# Substitutions in a nanobody against a HigA antidote protein

The target is a HigA-family addiction module antidote protein from Pseudomonadota.

Target sequence: MATVAHHPGEVLAQQLEAVGVSPTELARQLDVPANRITQIVKGKRGITGDSALRLAHWFGNEPHFWMDLQARYDLNLAEAESGQAIRALPTGPSARRHKTNKHVQGA

Starting nanobody, numbered sequentially along the chain: QVQLVESGGGLVQPGGRLRLSCAASGFTSSGIWIQWYRQSPGTERELVAAIILSLGLTDYGDSVKGRFTISRDNAKTTVYLEMNSLKPEDTATYYCSALAKRRRYWGRGTQVTVSS

Predicted complex (target, then binder):
């Protein structure tokens, strides 16, 4: 089992606490509705490309940092929900060796 | 007060390696984001790498990904930038930075020169 990735909102909340800025104040500075930031911090809203660009601008980091956090969380959640079923699906021709060891009665 | 002291810069040949250190003190939160920036004359400062001390989460600029590694010591007081496969375009002043207490703090910088 893969470990559960941090929700991007947890990371954002920790950074805002370290900087001393509330989610509402950040939203004001980013020119977005307050609930966009507060919902991200609460883990109820994902980070979109627009949010990633605004956050990266404010924090001085790369937008892909925020998008990577979101992507890791999304994959972790999907793995937990559907991973076993998905691994049972076929792969493309070049990704899989053909099985030669089928047991067949009466062939 | 937050203090950031860089060390480890120097002259190195292309393909070489260096390890930069940032000694950080004065933190009031373990969630602090420590970042390495670099700047060549006539350019804007460029993010090189970053680490969130409490979580160990890292970030890298595209131009250094795969060549540089950021890490922290066990006491979370020193951040390292291991620079491998150095190129002349990596020549710059490297700054340690931290975002805390409603502002961004900067170290004085350490010079890295990659030249034959």
């Amino acid at each position: 089992m893969a470990t559960v990735a941090h929700h991007p909102g947890e990371v954002l909340a920790q950074q805002l606490e370290a900087v001393g800025v509330s989610p509402t104040e950040l939203a004001r500075q980013l020119d977005v509705p307050a609930n966009r930031i507060t919902q991200i911090v609460k883990g109820k809203r994902g980070i979109t490309g627009d949010s990633a660009l605004r956050l990266a601008h404010w924090f001085g980091n790369e937008p892909h940092f925020w998008m990577d956090l979101q992507a890791r969380y999304d994959l972790n959640l999907a793995e937990a929900e559907s991973g076993q079923a998905i691994r049972a699906l076929p792969t493309g021709p070049s990704a899989r060796r053909h099985k030669t060891n089928k047991h067949v009665q009466g062939a | 007060q937050v203090q950031l002291v860089e060390s480890g810069g120097g002259l190195v040949q292309p393909g070489g390696r260096l390890r930069l250190s940032c000694a950080a003190s004065g933190f009031t939160s373990s969630g602090i984001w420590i970042q390495w920036y670099r700047q060549s004359p006539g350019t804007e400062r460029e993010l090189v790498a970053a680490i969130i001390l409490s979580l160990g989460l890292t970030d890298y600029g595209d131009s250094v990904k795969g060549r540089f590694t950021i890490s922290r010591d066990n006491a979370k007081t020193t951040v390292y930038l291991e620079m491998n496969s150095l190129k002349p375009e990596d020549t710059a002043t490297y700054y340690c930075s931290a975002l805390a207490k409603r502002r961004r703090y900067w170290g004085r910088g350490t010079q890295v020169t990659v030249s034959s």

All structures and binding effects here are computational predictions, and none comes from an experiment.

## D59W+L99Y

After D59W+L99Y, the predicted affinity for the target is lower. In the starting design, our first template, binder D59 in CDR2 rests against target F65, and binder L99 in CDR3 meets target V19 and F59. The candidate cannot be placed reliably on the target, so its contacts are unknown. Either aromatic ring might crowd the interface, but their effects cannot be separated. The template stays.

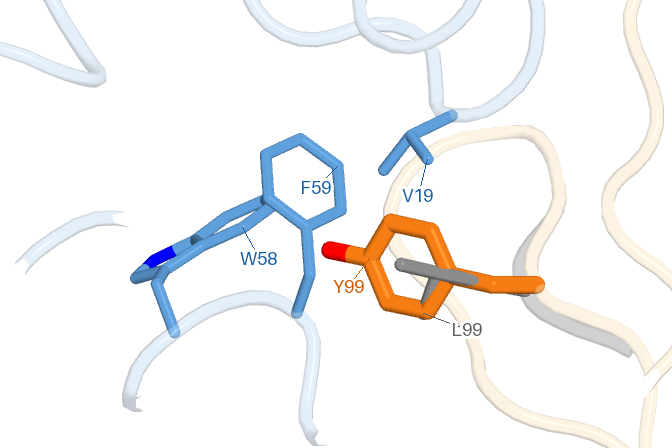
L99Y near target V19, W58 and F59, with the variant laid onto the earlier pose, the old side chain gray, the new one orange and target residues blue. Only one of the repeated predictions is pictured each time, with dashes for its possible hydrogen bonds; the discussion ignores those that don't recur across predictions.

## K101G

K101G yields a binder predicted to grip the target less firmly than the template. Binder K101, in CDR3, forms backbone-to-backbone hydrogen bonds with target A18 and V19. Glycine could make such bonds too, but its flexibility may make the loop harder to hold in shape. No dependable pose emerges to check this, and the substitution is dropped.

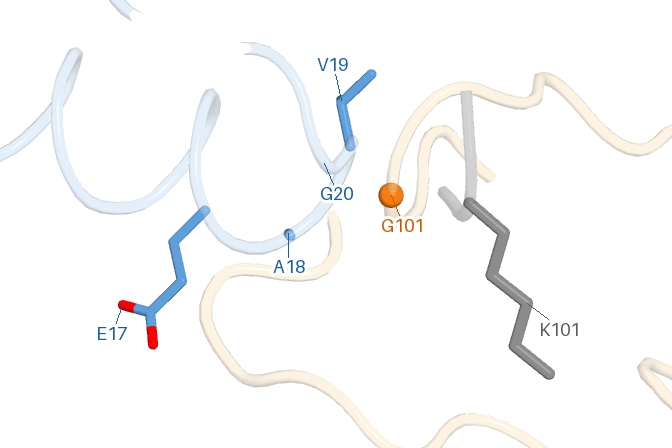
K101G beside target E17, A18, V19 and G20, with the variant laid onto the earlier pose.

## I52V

In the I52V variant, the binder's modelled hold on the target is weaker. Binder I52, in CDR2, lies against target Q15 on a helix. Valine keeps the branched shape but is a carbon shorter, so it may fill the space less well. The candidate's position on the target is uncertain, and isoleucine stays.

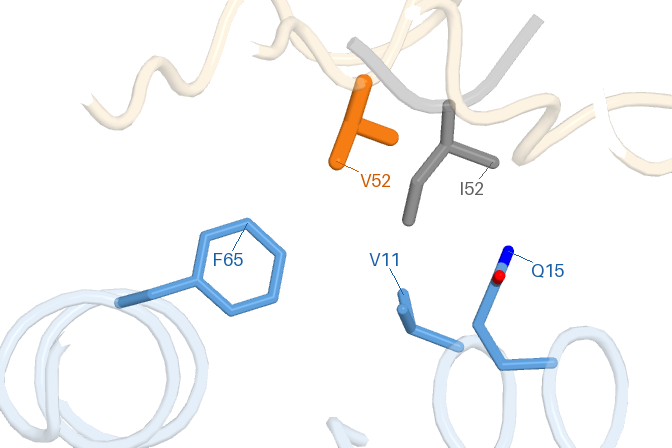
I52V with target V11, Q15 and F65.

## L99G+R102M

The computed change in binding for L99G+R102M is a large decrease. In the template's CDR3, L99 provides nonpolar contact with target V19 and F59, while R102 pairs its backbone with target V19 and both touches and hydrogen-bonds to target G20. Glycine removes a hydrophobic side chain, and methionine removes a charged hydrogen-bond donor. Either loss could matter, and the candidate has no trustworthy pose. Neither substitution is kept.

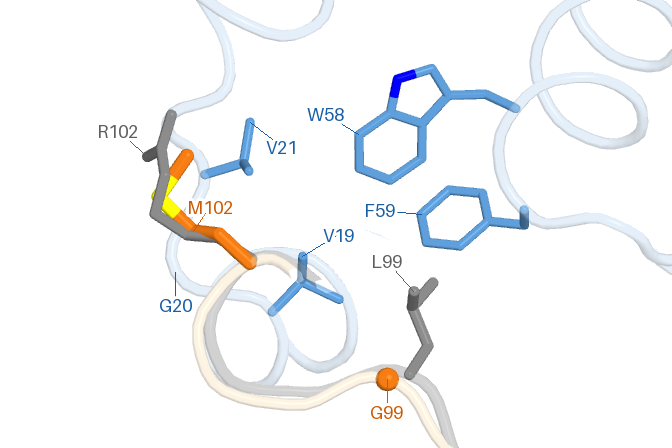
L99G+R102M near target V19, G20, V21, W58 and F59, with the variant laid onto the earlier pose.

## L99M+K101Y

L99M+K101Y makes the binder stickier toward the target in the prediction. Where binder L99 touched target V19 and F59, M99 touches V19 and W58. Binder Y101 keeps the backbone pairing with target V19 but loses the one with A18. Elsewhere, binder Q35 gains a hydrogen bond to the backbone of target F59.

Flexible, unbranched methionine may fit this hydrophobic patch better, or tyrosine may steady the loop, but neither can be credited alone. The pair becomes part of the new template.

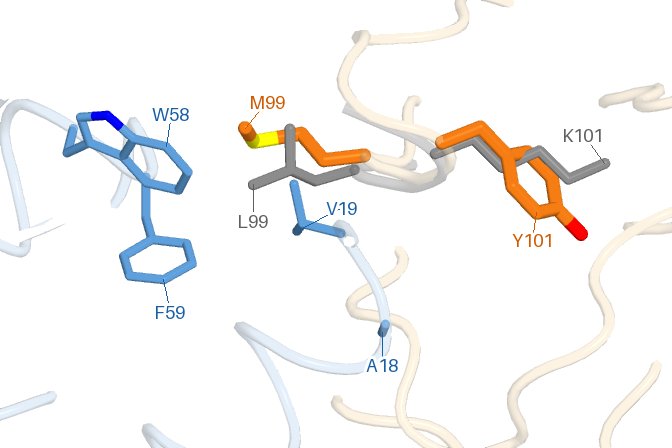
L99M+K101Y with target A18, V19, W58 and F59.

## G31P

G31P is expected to weaken binding greatly. Binder G31, in CDR1, hydrogen-bonds through its backbone to target Q15. Proline has no backbone NH and restricts the chain's angles, either of which could disturb that arrangement. This remains an inference because no reliable complex is obtained. The template is unchanged.

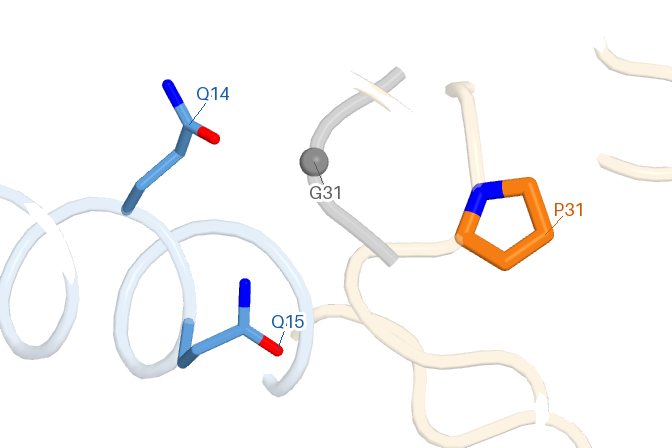
G31P beside target Q14 and Q15, with the variant laid onto the earlier pose.

## M99L+Y101N

After M99L+Y101N, the predicted affinity is much lower. The template's M99 contacts target V19 and W58, and its Y101 pairs with the backbone of target V19. The candidate, whose pose is unresolved, restores the original leucine and puts a small polar residue in place of tyrosine. Asparagine may support the loop poorly, but the loss of methionine could also contribute. M99 and Y101 both stay.

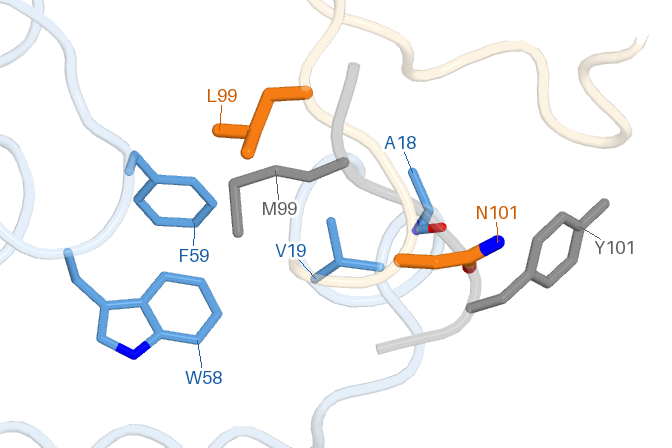
M99L+Y101N with target A18, V19, W58 and F59.

## G31R

G31R yields a binder predicted to grip the target more firmly than the template. Binder R31 preserves the backbone hydrogen bond that glycine made to target Q15 and adds a salt bridge with target E17. Unlike proline, arginine leaves the backbone chemistry intact, and its long, positive side chain reaches an acidic residue on the helix. That added attraction probably explains the gain, and R31 is carried forward.

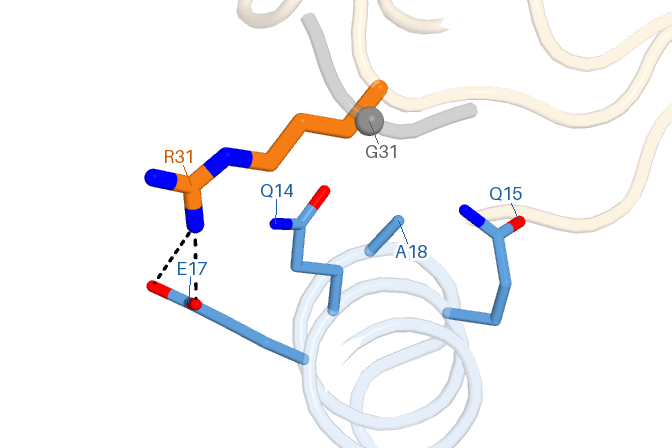
G31R with target Q14, Q15, E17 and A18.

## W33M

In the W33M variant, the modelled hold on the target is stronger. Binder W33, in CDR1, spreads across target Q15, F59, N61, F65 and W66, whereas M33 touches only N61. Other binder residues gain contacts, however: Q35 hydrogen-bonds to the backbone of target G60, framework L47 reaches target E62, and I52 meets target F65.

Removing the rigid ring may let the surrounding surfaces settle together, a reminder to judge a substitution across the whole interface. M33 joins the template.

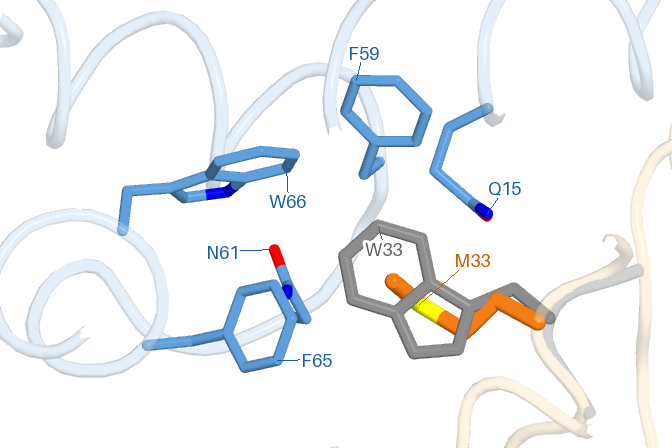
W33M with target Q15, F59, N61, F65 and W66.

## I52F

For I52F, the calculation gives a large decrease in binding. Binder I52 now sits against target Q15 and F65, while F52 keeps F65 but trades Q15 for V11. Binder L57 loses its own contact with target V11, suggesting that the ring displaces it. Binder M33 gains contacts with target Q15 and F59, and binder S54 hydrogen-bonds to target Q14, but these evidently do not compensate. The template keeps I52.

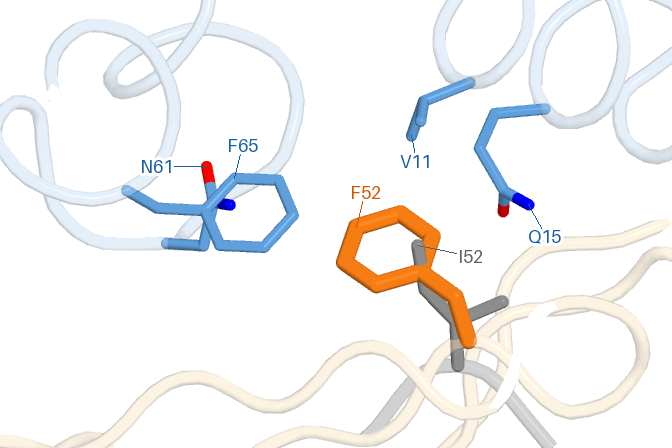
I52F with target V11, Q15, N61 and F65.

## D59W

D59W on its own leaves the binder less sticky toward the target in the model. In the current template, binder D59 hydrogen-bonds to target N61 and the E62 backbone, and lies against E62 and F65. W59 instead touches target H64, F65 and D68, with a hydrogen bond to D68.

Binder M33 and I52 pick up contacts with target Q15 and V11, respectively, but I52 leaves Q15 and binder Q35 loses its bonds to the target backbone at F59 and G60. A small polar side chain seems better suited to holding this target loop, so aspartate stays.

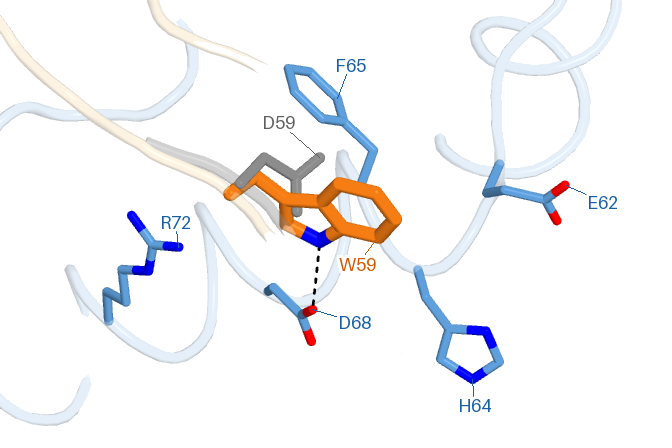
D59W near target E62, H64, F65, D68 and R72, with the old binder laid onto the new pose.

## I52L

I52L is expected to weaken binding sharply. Binder L52 touches target V11 in place of Q15 and F65. Binder R31 loses its backbone bond to target Q15, and binder Q35 loses its bonds to target F59 and G60. New contacts form from binder M33, S54 and Y101 to target Q15, Q14 and A18, respectively, without making up the difference.

Leucine and isoleucine are isomers that branch at different carbons, so shape appears to matter here beyond size or hydrophobicity. The candidate is set aside.

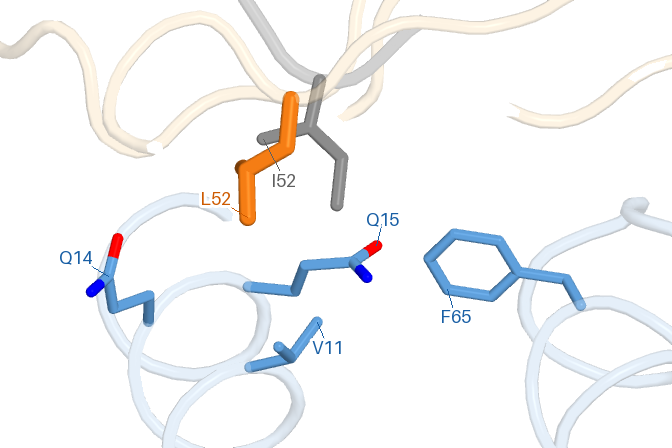
I52L with target V11, Q14, Q15 and F65.

## M33E+A100G

After M33E+A100G, the computed affinity is far lower. Binder M33 rests on target N61, while binder A100, in CDR3, only grazes target A18 and V19. Glutamate may bury a charge near the target's aromatic residues, and glycine may loosen CDR3. With both changed and no credible bound arrangement, the cause stays open. The template stands.

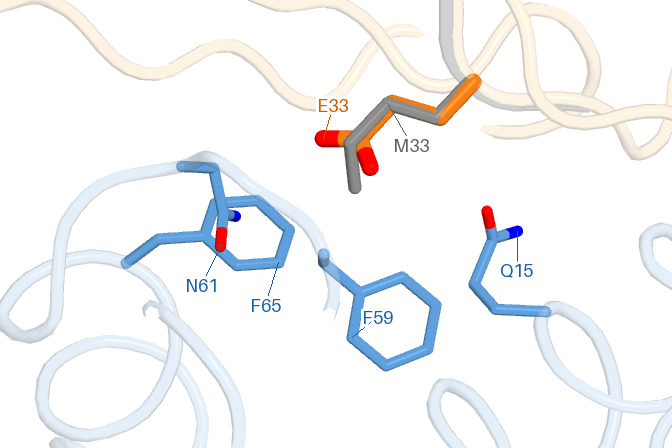
M33E near target Q15, F59, N61 and F65, with the variant laid onto the earlier pose.

## R102M

R102M alone yields a binder predicted to grip the target far less firmly than the template. Binder M102 retains the backbone pairing with target V19 and the contact with G20. It loses arginine's hydrogen bond to the G20 backbone and the salt bridge that R102 makes with target E25 in this template.

A new backbone bond from binder M33 to target Q15 does not offset this. The charged tip of arginine therefore seems to supply much of its value, and R102 is retained.

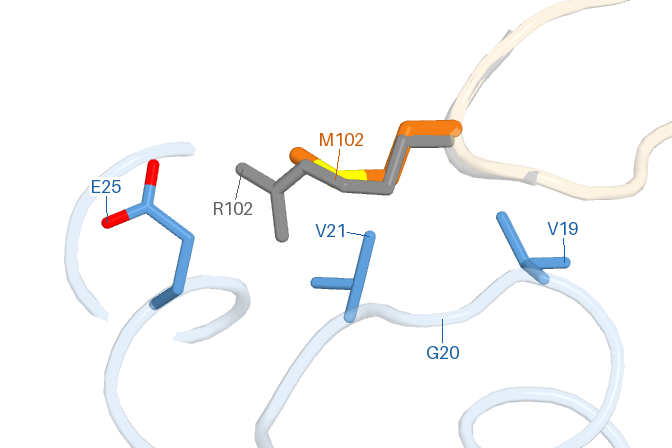
R102M with target V19, G20, V21 and E25.

## M33S

In the M33S variant, the predicted hold is much weaker. Serine replaces the binder methionine that touches target N61, and the candidate cannot be positioned with any certainty. Since methionine outperforms both tryptophan and serine, the site probably needs moderate nonpolar bulk, with serine leaving a gap. M33 remains.

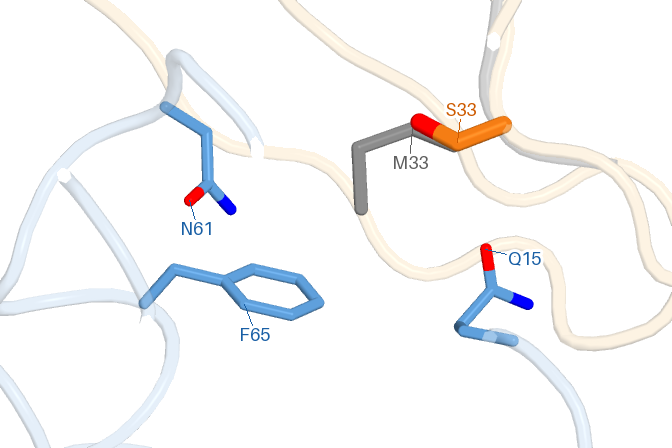
M33S near target Q15, N61 and F65, with the variant laid onto the earlier pose.

## M99Y+A100F

M99Y+A100F brings a large decrease in computed binding. In this template, binder M99 nestles against target V19, W58 and F59, and binder A100 makes only glancing contact with target A18 and V19. Adjacent aromatic rings may be too bulky for this part of CDR3, though there is no reliable pose to show a clash and neither substitution is tested alone. Both are discarded.

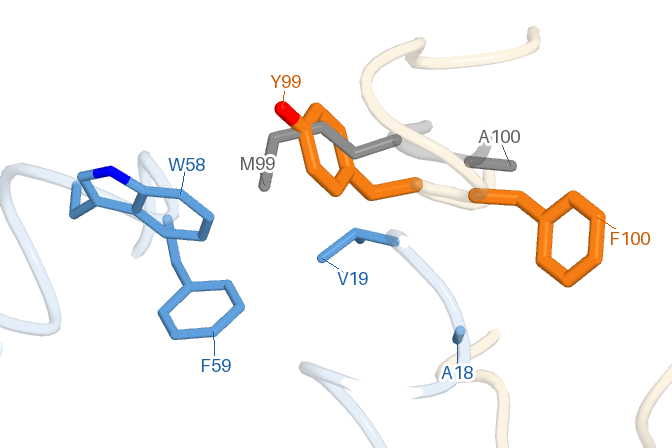
M99Y+A100F with target A18, V19, W58 and F59.

## I52Q

I52Q renders the binder much less sticky toward the target, according to the prediction. Binder Q52 hydrogen-bonds to target Q14 but gives up isoleucine's contacts with Q15 and F65. Binder L57 also leaves target F65, and binder D59 loses its bond to target N61.

Binder S54 and Y101 gain hydrogen bonds to target Q14 and A18, respectively. Added polar contacts seem a poor exchange for a snug nonpolar fit against F65, and the template again keeps isoleucine.

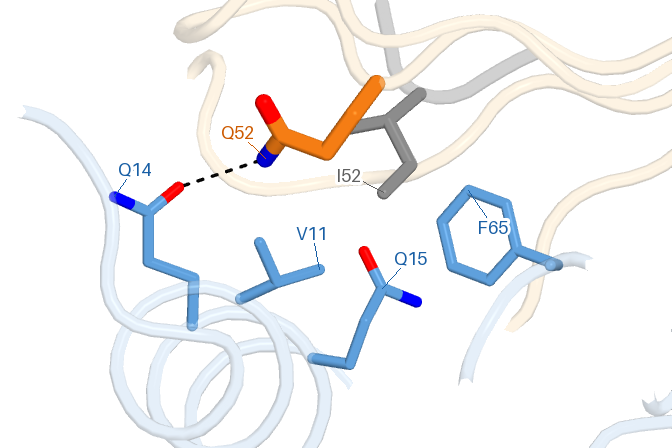
I52Q with target V11, Q14, Q15 and F65.

## R104H

R104H is expected to weaken binding substantially. Binder R104, in CDR3, hydrogen-bonds to the backbone of target F59. Histidine is shorter and usually uncharged, so it may fail to reach that backbone, although the candidate's pose is too uncertain to tell. R104 stays.

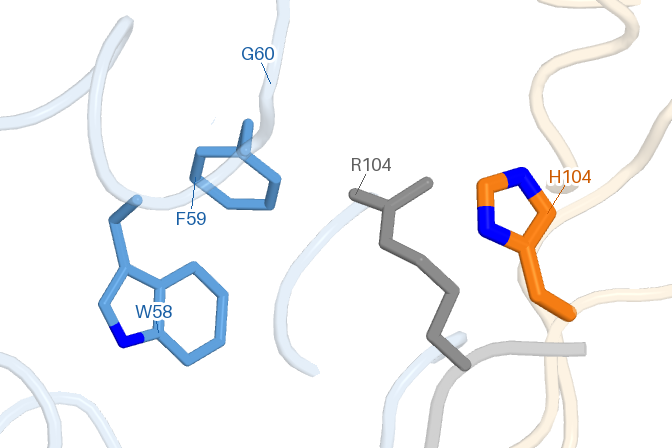
R104H with target W58, F59 and G60.

## The resulting design

The best design carries G31R+W33M+L99M+K101Y. It is predicted to bind far better than the starting nanobody, and its interface is modelled with confidence.

Final sequence: QVQLVESGGGLVQPGGRLRLSCAASGFTSSRIMIQWYRQSPGTERELVAAIILSLGLTDYGDSVKGRFTISRDNAKTTVYLEMNSLKPEDTATYYCSAMAYRRRYWGRGTQVTVSS

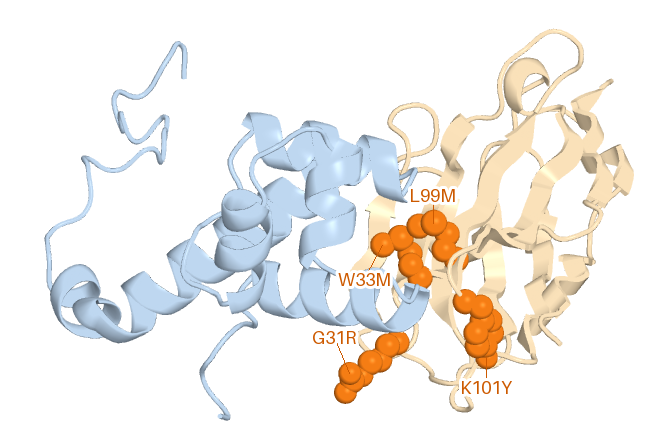
The whole final complex, with the target pale blue, the binder pale orange and side chains that differ from the start as orange spheres.

## What this target wants from a binder

The predictions favor positive side chains facing the target's acidic residues: binder R31 at target E17, and binder R102 at target E25. They also favor preserving the backbone bonds from binder 31 to target Q15 and from binder 101 and 102 to target V19. Proline at 31, glycine at 101 and methionine at 102 are best avoided.

The nonpolar contacts appear to need a close fit. Binder 52 favors isoleucine against target Q15 and F65, over valine, leucine, phenylalanine or glutamine, with binder L57 alongside on target V11 and F65. Binder 33 favors methionine over bulky tryptophan or small serine. Methionine at binder 99 suits target V19, W58 and F59, though its predicted benefit is seen only together with Y101. Every candidate with tyrosine or glycine at 99 or a change at 100 fares worse, always with a second substitution present.

Finally, the predictions favor polar partners for the target stretch from F59 to E62. Binder Q35, Y37 and R104 hydrogen-bond to its backbone, and binder D59 holds target N61 and E62. Keep aspartate rather than tryptophan at binder 59, and arginine rather than histidine at binder 104.